Side-chain swaps in a nanobody against a DUF4398 domain-containing protein

The target was a DUF4398 domain-containing protein from Verrucomicrobiaceae.

Target sequence: MKQILIIACTFLFVACGPDRARLRTELQSIEAEMVQLRIAAEQQRAQMDQAEFNVFIGSFAAGYGATSGDYELAKDGVGTAVDSSRQYDVSKYSHEQLKQRYDTLATRRTEIVTQLN

Starting nanobody: EVQLVESGGGLVQAGESLRLSCAASGSTSSIILMGWYRQPPGKQREGVAAIQIGDSIRYAESVKGRFAISKANAKNTVYLQMNSLRPEDTAVYYCKVQVRGGDYWGQGTQVTVSS

Here is the predicted structure of the unmutated complex.
């Protein structure tokens, strides 16, 4: 019984060498995903900025139309401001989700780098 | 009833400057906002800078501190001073004028920034 357990442990240790290769493969995958997440987050931030620009445009048209009696301009301005504010909120939420994923991968990356040193 | 004539585009090196002009003619007393938009290659048109009749100004964050919008009311002309140009500023730049009853767009001027 003890000899069978020793042989089984010896066979299990034969697989210990691949752990470093597996960790290096995982590290490469994490680093590639982190690059893609940074690019996607920059795109969401750019969409948030464009949404703020369009809120500026729509809010002005809404106010000017209302005070000048041009109710079609006012209605269009309100519509633009509301739609752009919704787009801002959607893009902000997406940016926050991308950041959370990025931070999770950054933690795992640090763990792997420590294990490989 | 507003006609727009854009000028000032071209090819420049990164770090250089360009000044775009847009001259409005026709029913210009009805103008409430003048602005600049750009369309980078393969991307959607985006707002760059706008100036309202009350002189309030808005910039896109990507150009804030580098670009300056101004107007010359006597000439019905809006300008975009573009400093510290980067390759990502490469786009067709469009002038837009908002009036009561609609928007008018220029035909666009190409700006190309090489590294």
């Amino acid at each position: 019984m003890k000899q069978i357990l020793i042989i089984a442990c010896t066979f299990l240790f034969v697989a210990c060498g691949p752990d470093r290769a597996r960790l290096r493969t995982e590290l490469q995958s994490i680093e590639a995903e982190m690059v893609q997440l940074r690019i996607a987050a920059e795109q969401q931030r750019a969409q948030m900025d464009q949404a703020e620009f369009n809120v500026f445009i729509g809010s002005f048209a809404a106010g000017y139309g209302a005070t000048s009696g041009d109710y079609e301009l006012a209605k269009d301005g309100v519509g633009t401001a509301v739609d752009s504010s919704r787009q801002y909120d959607v893009s902000k939420y997406s940016h926050e989700q991308l950041k959370q994923r990025y931070d999770t991968l950054a933690t795992r990356r640090t763990e792997i780098v420590t294990q490989l040193n | 009833e507003v006609q727009l004539v854009e000028s000032g585009g071209g090819l420049v090196q990164a770090g250089e400057s360009l000044r775009l002009s847009c001259a409005a003619s026709g029913s210009t007393s009805s103008i409430i906002l003048m602005g600049w938009y750009r369309q980078p290659p393969g991307k959607q048109r985006e707002g760059v800078a706008a100036i309202q009749i009350g002189d309030s100004i808005r910039y896109a964050e990507s150009v804030k501190g580098r670009f300056a919008i101004s107007k010359a009311n006597a000439k019905n002309t809006v300008y975009l001073q573009m400093n510290s140009l980067r390759p990502e500023d490469t786009a067709v730049y469009y002038c837009k004028v908002q009036v009561r009853g609609g928007d008018y767009w220029g035909q666009g001027t190409q700006v190309t920034v090489s590294s």

Nothing was measured experimentally; all structures and binding effects were predicted by computation.

The first mutant, Arg100 to Tyr in the nanobody's CDR3 (numbering each chain sequentially), was computed to be strongly unfavorable. Arg100 had rested against the target's Asp70 and formed a salt bridge with it. Tyrosine could not supply that charge, but the mutant had no reliable modelled pose, so the cause remained uncertain.

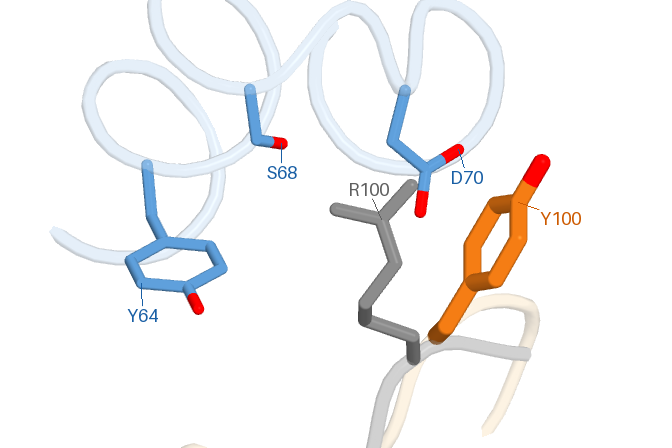
Arg100 to Tyr near target Tyr64, Ser68 and Asp70, with the old side chain gray, the new one orange and target residues blue. Each close-up shows one of several predicted models, with close polar atoms joined by dashes; the text counts only contacts that most of the models share.

Ala50 to Asn together with Arg100 to Asp was also computed to be strongly unfavorable against the starting design. Ala50, in CDR2, had touched the target's Phe53. A polar amide beside that ring or an acid facing the target's Asp70 could have hurt, but this mutant could not be placed with confidence either.

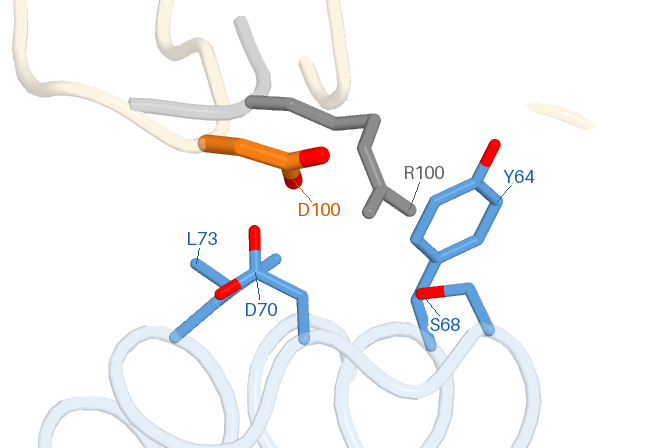
Arg100 to Asp, overlaid on the earlier pose, with target Tyr64, Ser68, Asp70 and Leu73.

Pairing Arg58 to Lys with Gly101 to Ser was computed to be favorable, and this mutant became the incumbent, the design to build on and beat. Lys58 in CDR2 kept arginine's contacts with the target's Glu52, Phe53 and Phe56, although the salt bridge to Glu52 disappeared. Neither residue at 101 touched the target consistently. The contacts did not explain the gain, and neither swap could be credited alone.

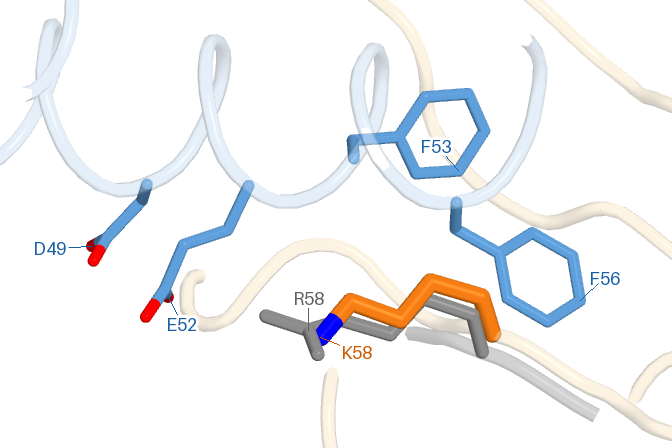
Arg58 to Lys beside target Asp49, Glu52, Phe53 and Phe56.

Lys58 to Tyr was computed to be unfavorable, so lysine stayed. Tyrosine met the same target residues, Glu52, Phe53 and Phe56. A flexible chain with a positive tip probably suited this mix of rings and an acid better than a rigid, neutral ring did.

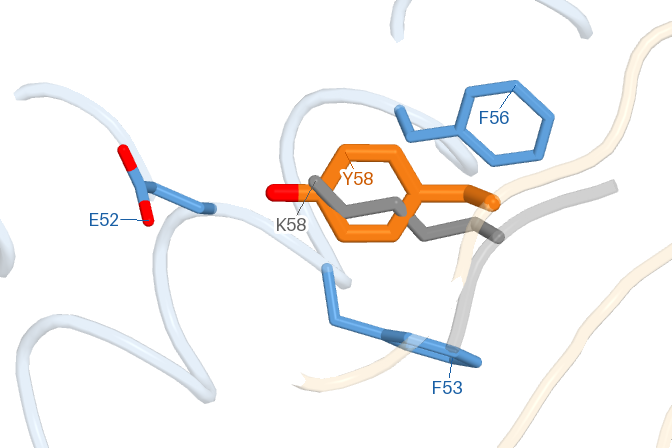
Lys58 to Tyr with target Glu52, Phe53 and Phe56.

Gln52 to Leu, also in CDR2, gave a favorable computed result and was carried forward. Glutamine had contacted only the target's Phe60, while leucine reached both Phe56 and Phe60. Elsewhere, the nanobody's Leu33, Ala50 and Ser56 lost contact with the target's Phe60, Phe53 and Phe56, respectively. Replacing a polar amide with hydrocarbon against the aromatic rings apparently outweighed those losses.

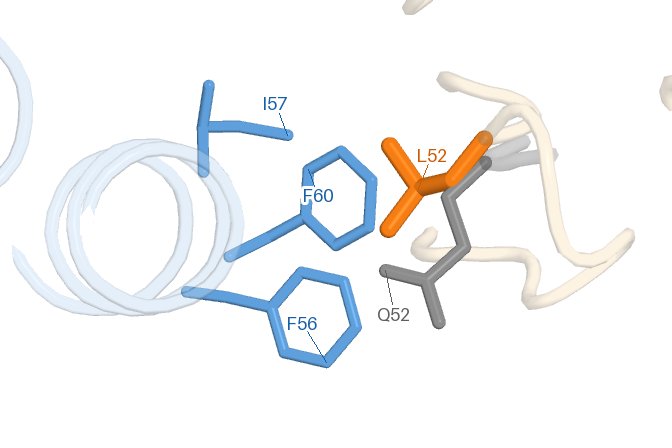
Gln52 to Leu beside target Phe56, Ile57 and Phe60.

On that incumbent, Leu52 to Phe was computed to be neutral. The ring retained the target's Phe56 and Phe60 as partners and also reached its Ile57. Either hydrophobic residue seemed to serve, and since the extra contact brought no clear benefit, leucine remained.

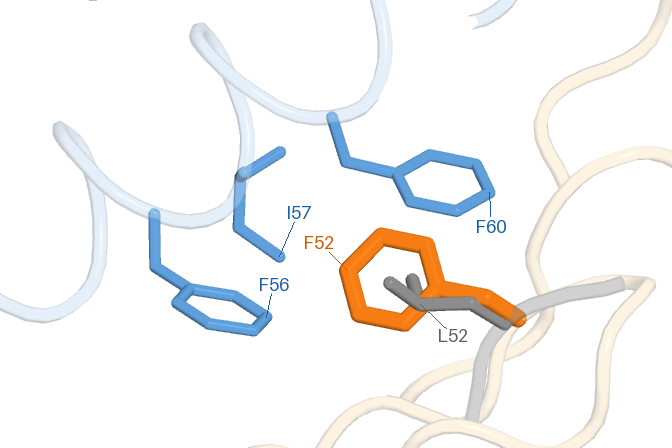
Leu52 to Phe with target Phe56, Ile57 and Phe60.

Next door, Ile53 to Thr made essentially no computed difference and was not kept. Both side chains lay against the target's Phe60 and Tyr64. Threonine's similar branching may have preserved enough packing despite its smaller size and its hydroxyl.

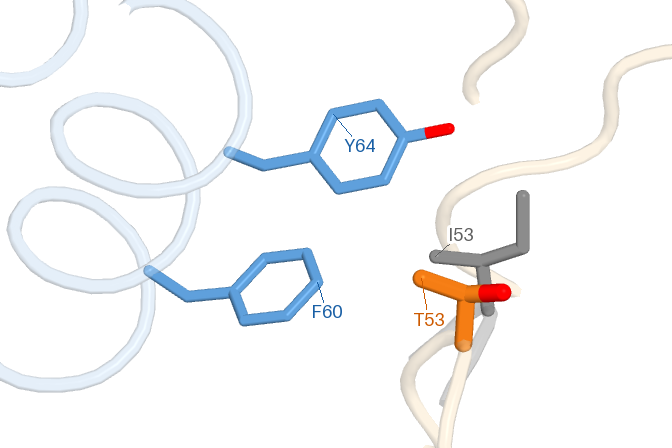
Ile53 to Thr near target Phe60 and Tyr64.

Combining Leu52 to Arg with Gln98 to Val was computed to be highly unfavorable. Arginine still lay against the target's Phe56 and Phe60 and added a hydrogen bond to the Phe56 backbone. Gln98 had grazed the target's Leu73, and valine grazed both that residue and the target's Ile57. The nanobody's Ile32 and Ala50 even gained contacts. The cost of stripping water from a charge among aromatic rings may have exceeded these gains, though the valine could have contributed.

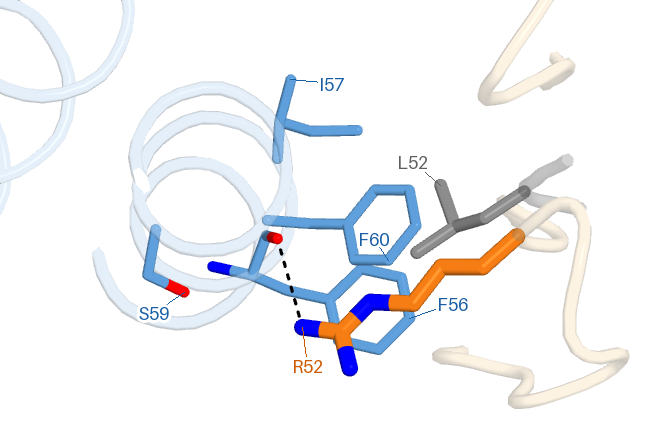
Leu52 to Arg with target Phe56, Ile57, Ser59 and Phe60.

Ile53 to Leu was computed to be about level with the incumbent, which stayed in place. Leucine held on to the target's Tyr64 but lost Phe60, suggesting that this position did not have to touch both rings.

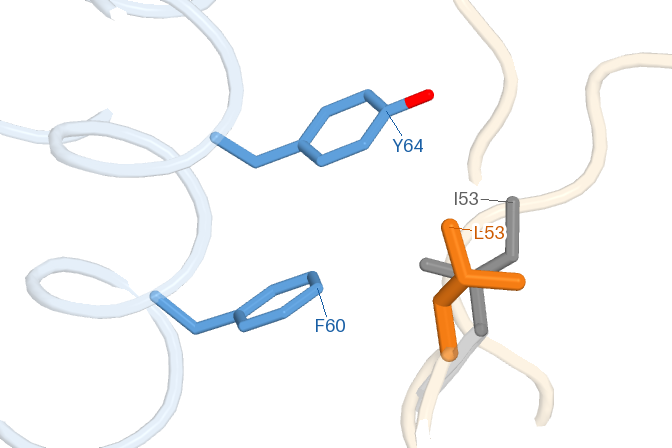
Ile53 to Leu beside target Phe60 and Tyr64.

For Leu33 to Val plus Leu52 to Arg, the computed effect was strongly unfavorable. In CDR1, residue 33 traded the target's Ile57 for Phe60, while Arg52 again contacted the target's Phe56 and Phe60 and made the same backbone hydrogen bond. Two large setbacks sharing Arg52 made a charge on this hydrophobic patch the likely problem, although that swap was never tested alone.

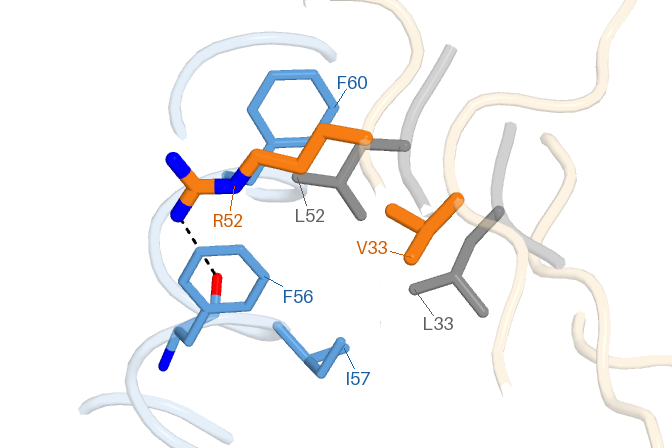
Leu52 to Arg and Leu33 to Val with target Phe56, Ile57 and Phe60.

A mutant carrying Leu52 to Tyr and Tyr59 to Arg was computed to be very unfavorable. In the incumbent, Leu52 had covered the target's Phe56 and Phe60, and Tyr59 had only brushed its Phe53. No dependable pose emerged for the mutant. Because phenylalanine had been tolerated at 52, ring size alone seemed an unlikely cause, leaving the added hydroxyl and the new charge at 59 as suspects.

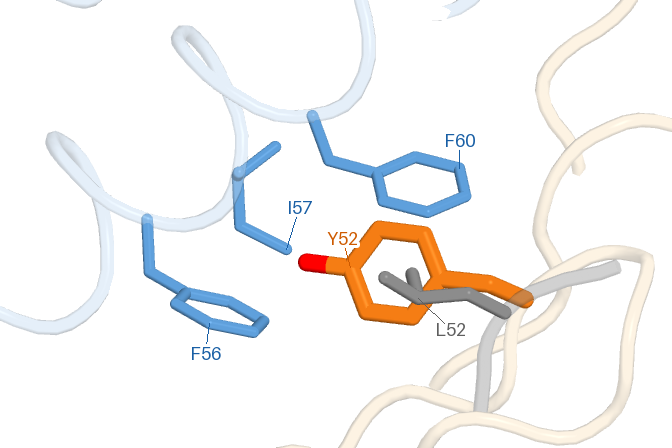
Leu52 to Tyr near target Phe56, Ile57 and Phe60.

Ile53 to Leu with Tyr59 to Trp was computed to be unfavorable. Leu53 again kept only the target's Tyr64, and tryptophan, like tyrosine, just skimmed the target's Phe53. Leu53 had been neutral alone, which pointed to Trp59 or the combination, though the contacts offered no clear reason.

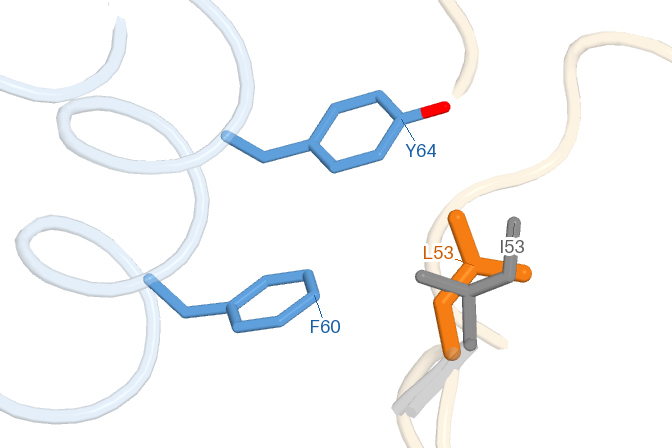
Ile53 to Leu with target Phe60 and Tyr64.

Gly102 to Ala in CDR3 was computed to be favorable and became part of the incumbent. Neither residue made lasting contact with the target. However, the neighboring Ser101 gained hydrogen bonds to the target's Asp76 and to the backbone of its Leu73. Alanine allows fewer backbone conformations than glycine, so it may have steadied the loop in a shape that presented the serine.

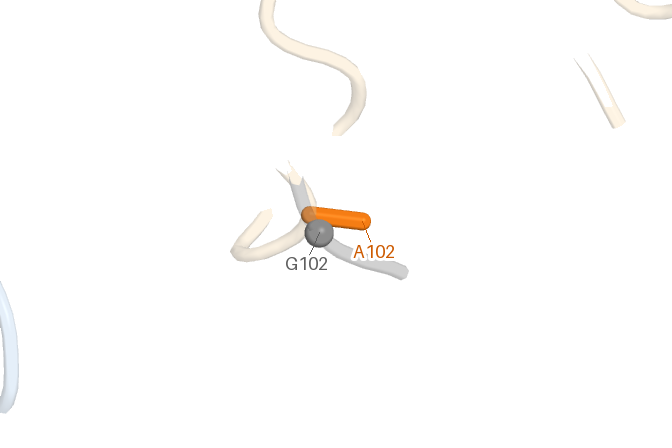
Gly102 to Ala, with no target residue near enough to draw.

Against the new incumbent, Arg100 to Gly was computed to be neutral and was not adopted. The salt bridge with the target's Asp70 gave way to glancing contacts with Asp70 and Leu73. The bridge thus looked dispensable, at least in this version of the loop, and the earlier setbacks at 100 may have owed more to what was introduced than to what was removed.

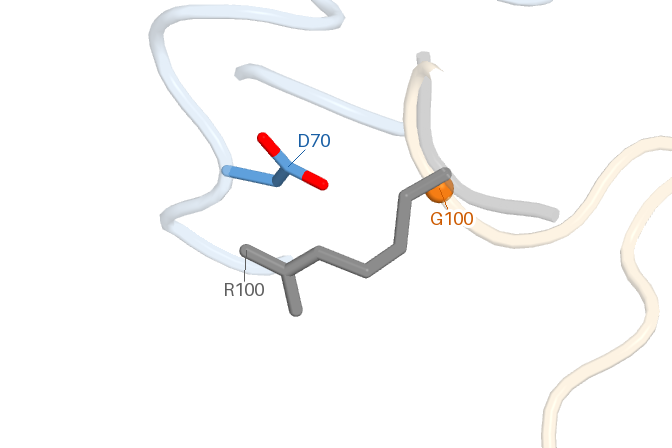
Arg100 to Gly beside target Asp70.

Gln98 to Gly together with Arg100 to Lys produced little computed change, leaving the incumbent in place. Light contact with the target's Leu73 and the bridge to its Asp70 were lost, and neither new residue engaged steadily. The nanobody's Ile53 also left the target's Tyr64, and Ser101 lost its bond to the Leu73 backbone, while Ala50 regained the target's Phe53. Why these losses cost so little was unclear.

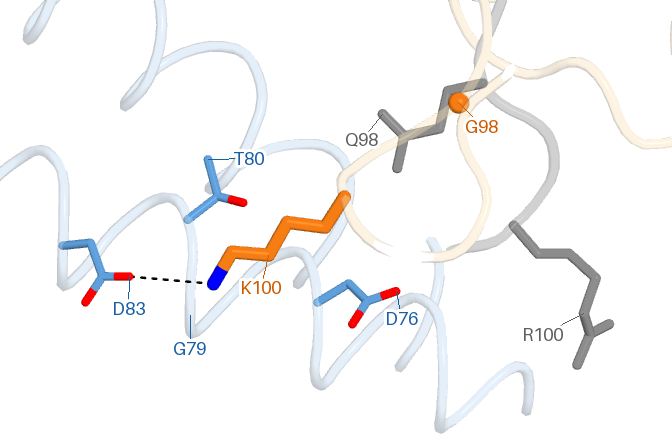
Arg100 to Lys and Gln98 to Gly, with the old binder overlaid on the new pose, near target Asp76, Gly79, Thr80 and Asp83.

The computed outcome for Leu33 to Phe plus Tyr59 to Val was unfavorable. Residue 33 still met the target's Ile57, and residue 59 still only grazed its Phe53. Ser101 picked up contact with the target's Glu72 but lost the hydrogen bond to Asp76. Either swap could have been responsible, although every mutant that replaced Tyr59 had fallen behind, hinting at a role in supporting the nanobody's own structure.

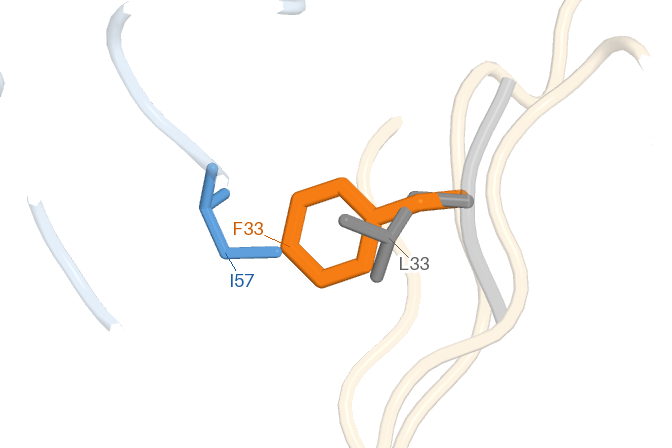
Leu33 to Phe beside target Ile57.

Asp103 to Thr in CDR3 was computed to be neutral and was not retained. Neither side chain had a steady partner on the target. Ser101 gained contact with the target's Glu72 and lost its hydrogen bonds to Leu73 and Asp76, which cast doubt on those bonds as the whole explanation for the benefit of Ala102.

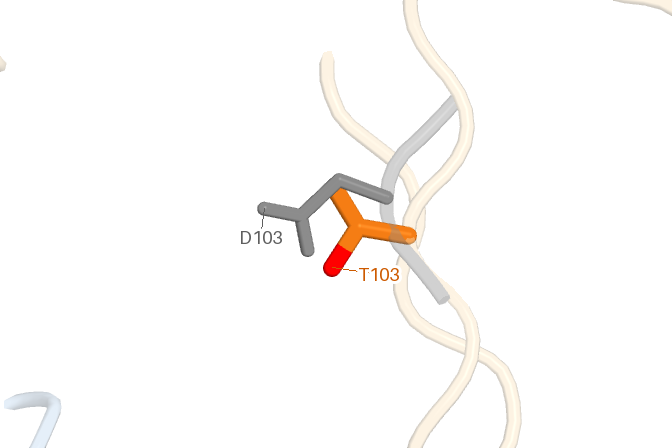
Asp103 to Thr, with no target residue close enough to show.

Swapping the nanobody's Ile57 to Leu left the computed result about the same, so the incumbent stood. Both isomers made only faint contact with the target's Phe56. Lys58 gained a salt bridge to the target's Glu52, with no evident payoff.

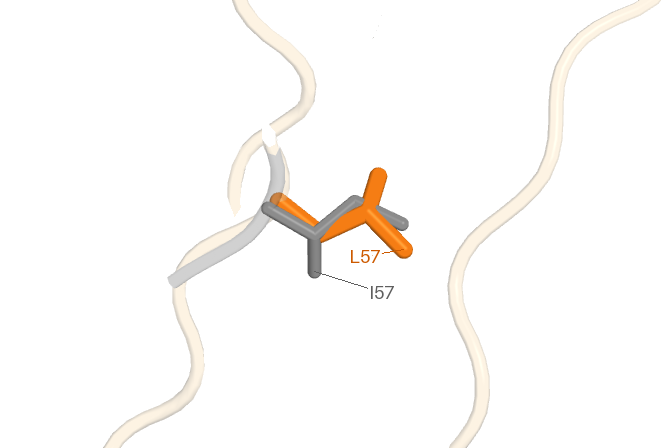
Nanobody Ile57 to Leu, with no target residue within drawing range.

The best design overall carried Gln52 to Leu, Arg58 to Lys, Gly101 to Ser and Gly102 to Ala. It was computed to be far more favorable than the start, with moderate confidence in its predicted interface.

Final nanobody: EVQLVESGGGLVQAGESLRLSCAASGSTSSIILMGWYRQPPGKQREGVAAILIGDSIKYAESVKGRFAISKANAKNTVYLQMNSLRPEDTAVYYCKVQVRSADYWGQGTQVTVSS

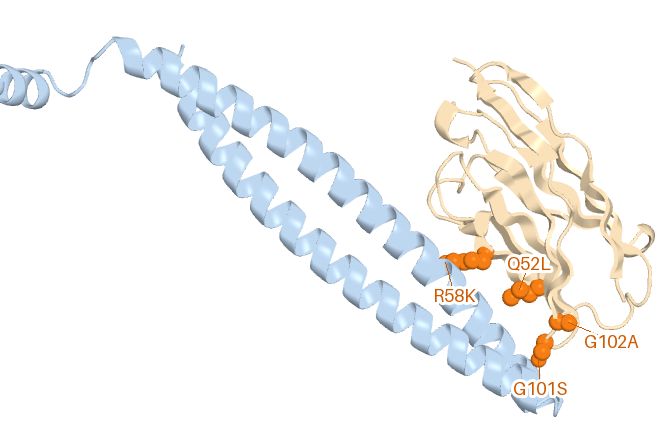
The final complex, with the target pale blue, the binder pale orange and side chains that differ from the start as orange spheres.

Taken together, the predictions favored hydrophobic cover for the target's helical face of Phe53, Phe56, Ile57, Phe60, Tyr64 and Leu73. The nanobody supplied it through Ile32, Leu33, Tyr37, Leu52, Ile53 and the chain of Lys58, while framework residues Glu46, Gly47 and Glu61 met the target around Asp49 and Gln50. Position 52 did best with leucine or phenylalanine, position 53 accepted isoleucine, leucine or threonine, and position 58 preferred lysine to tyrosine. In CDR3, alanine was favored over glycine at 102, next to Ser101, despite having no steady contact of its own.

The predictions argued against tyrosine at 100 and, with the caution due to paired swaps, against aspartate at 100, arginine or tyrosine at 52, and replacing Tyr59. Individual salt bridges and hydrogen bonds were poor guides to predicted binding, and the clearest gains came from a nonpolar side chain on the aromatic patch and a small change within the CDR3 loop.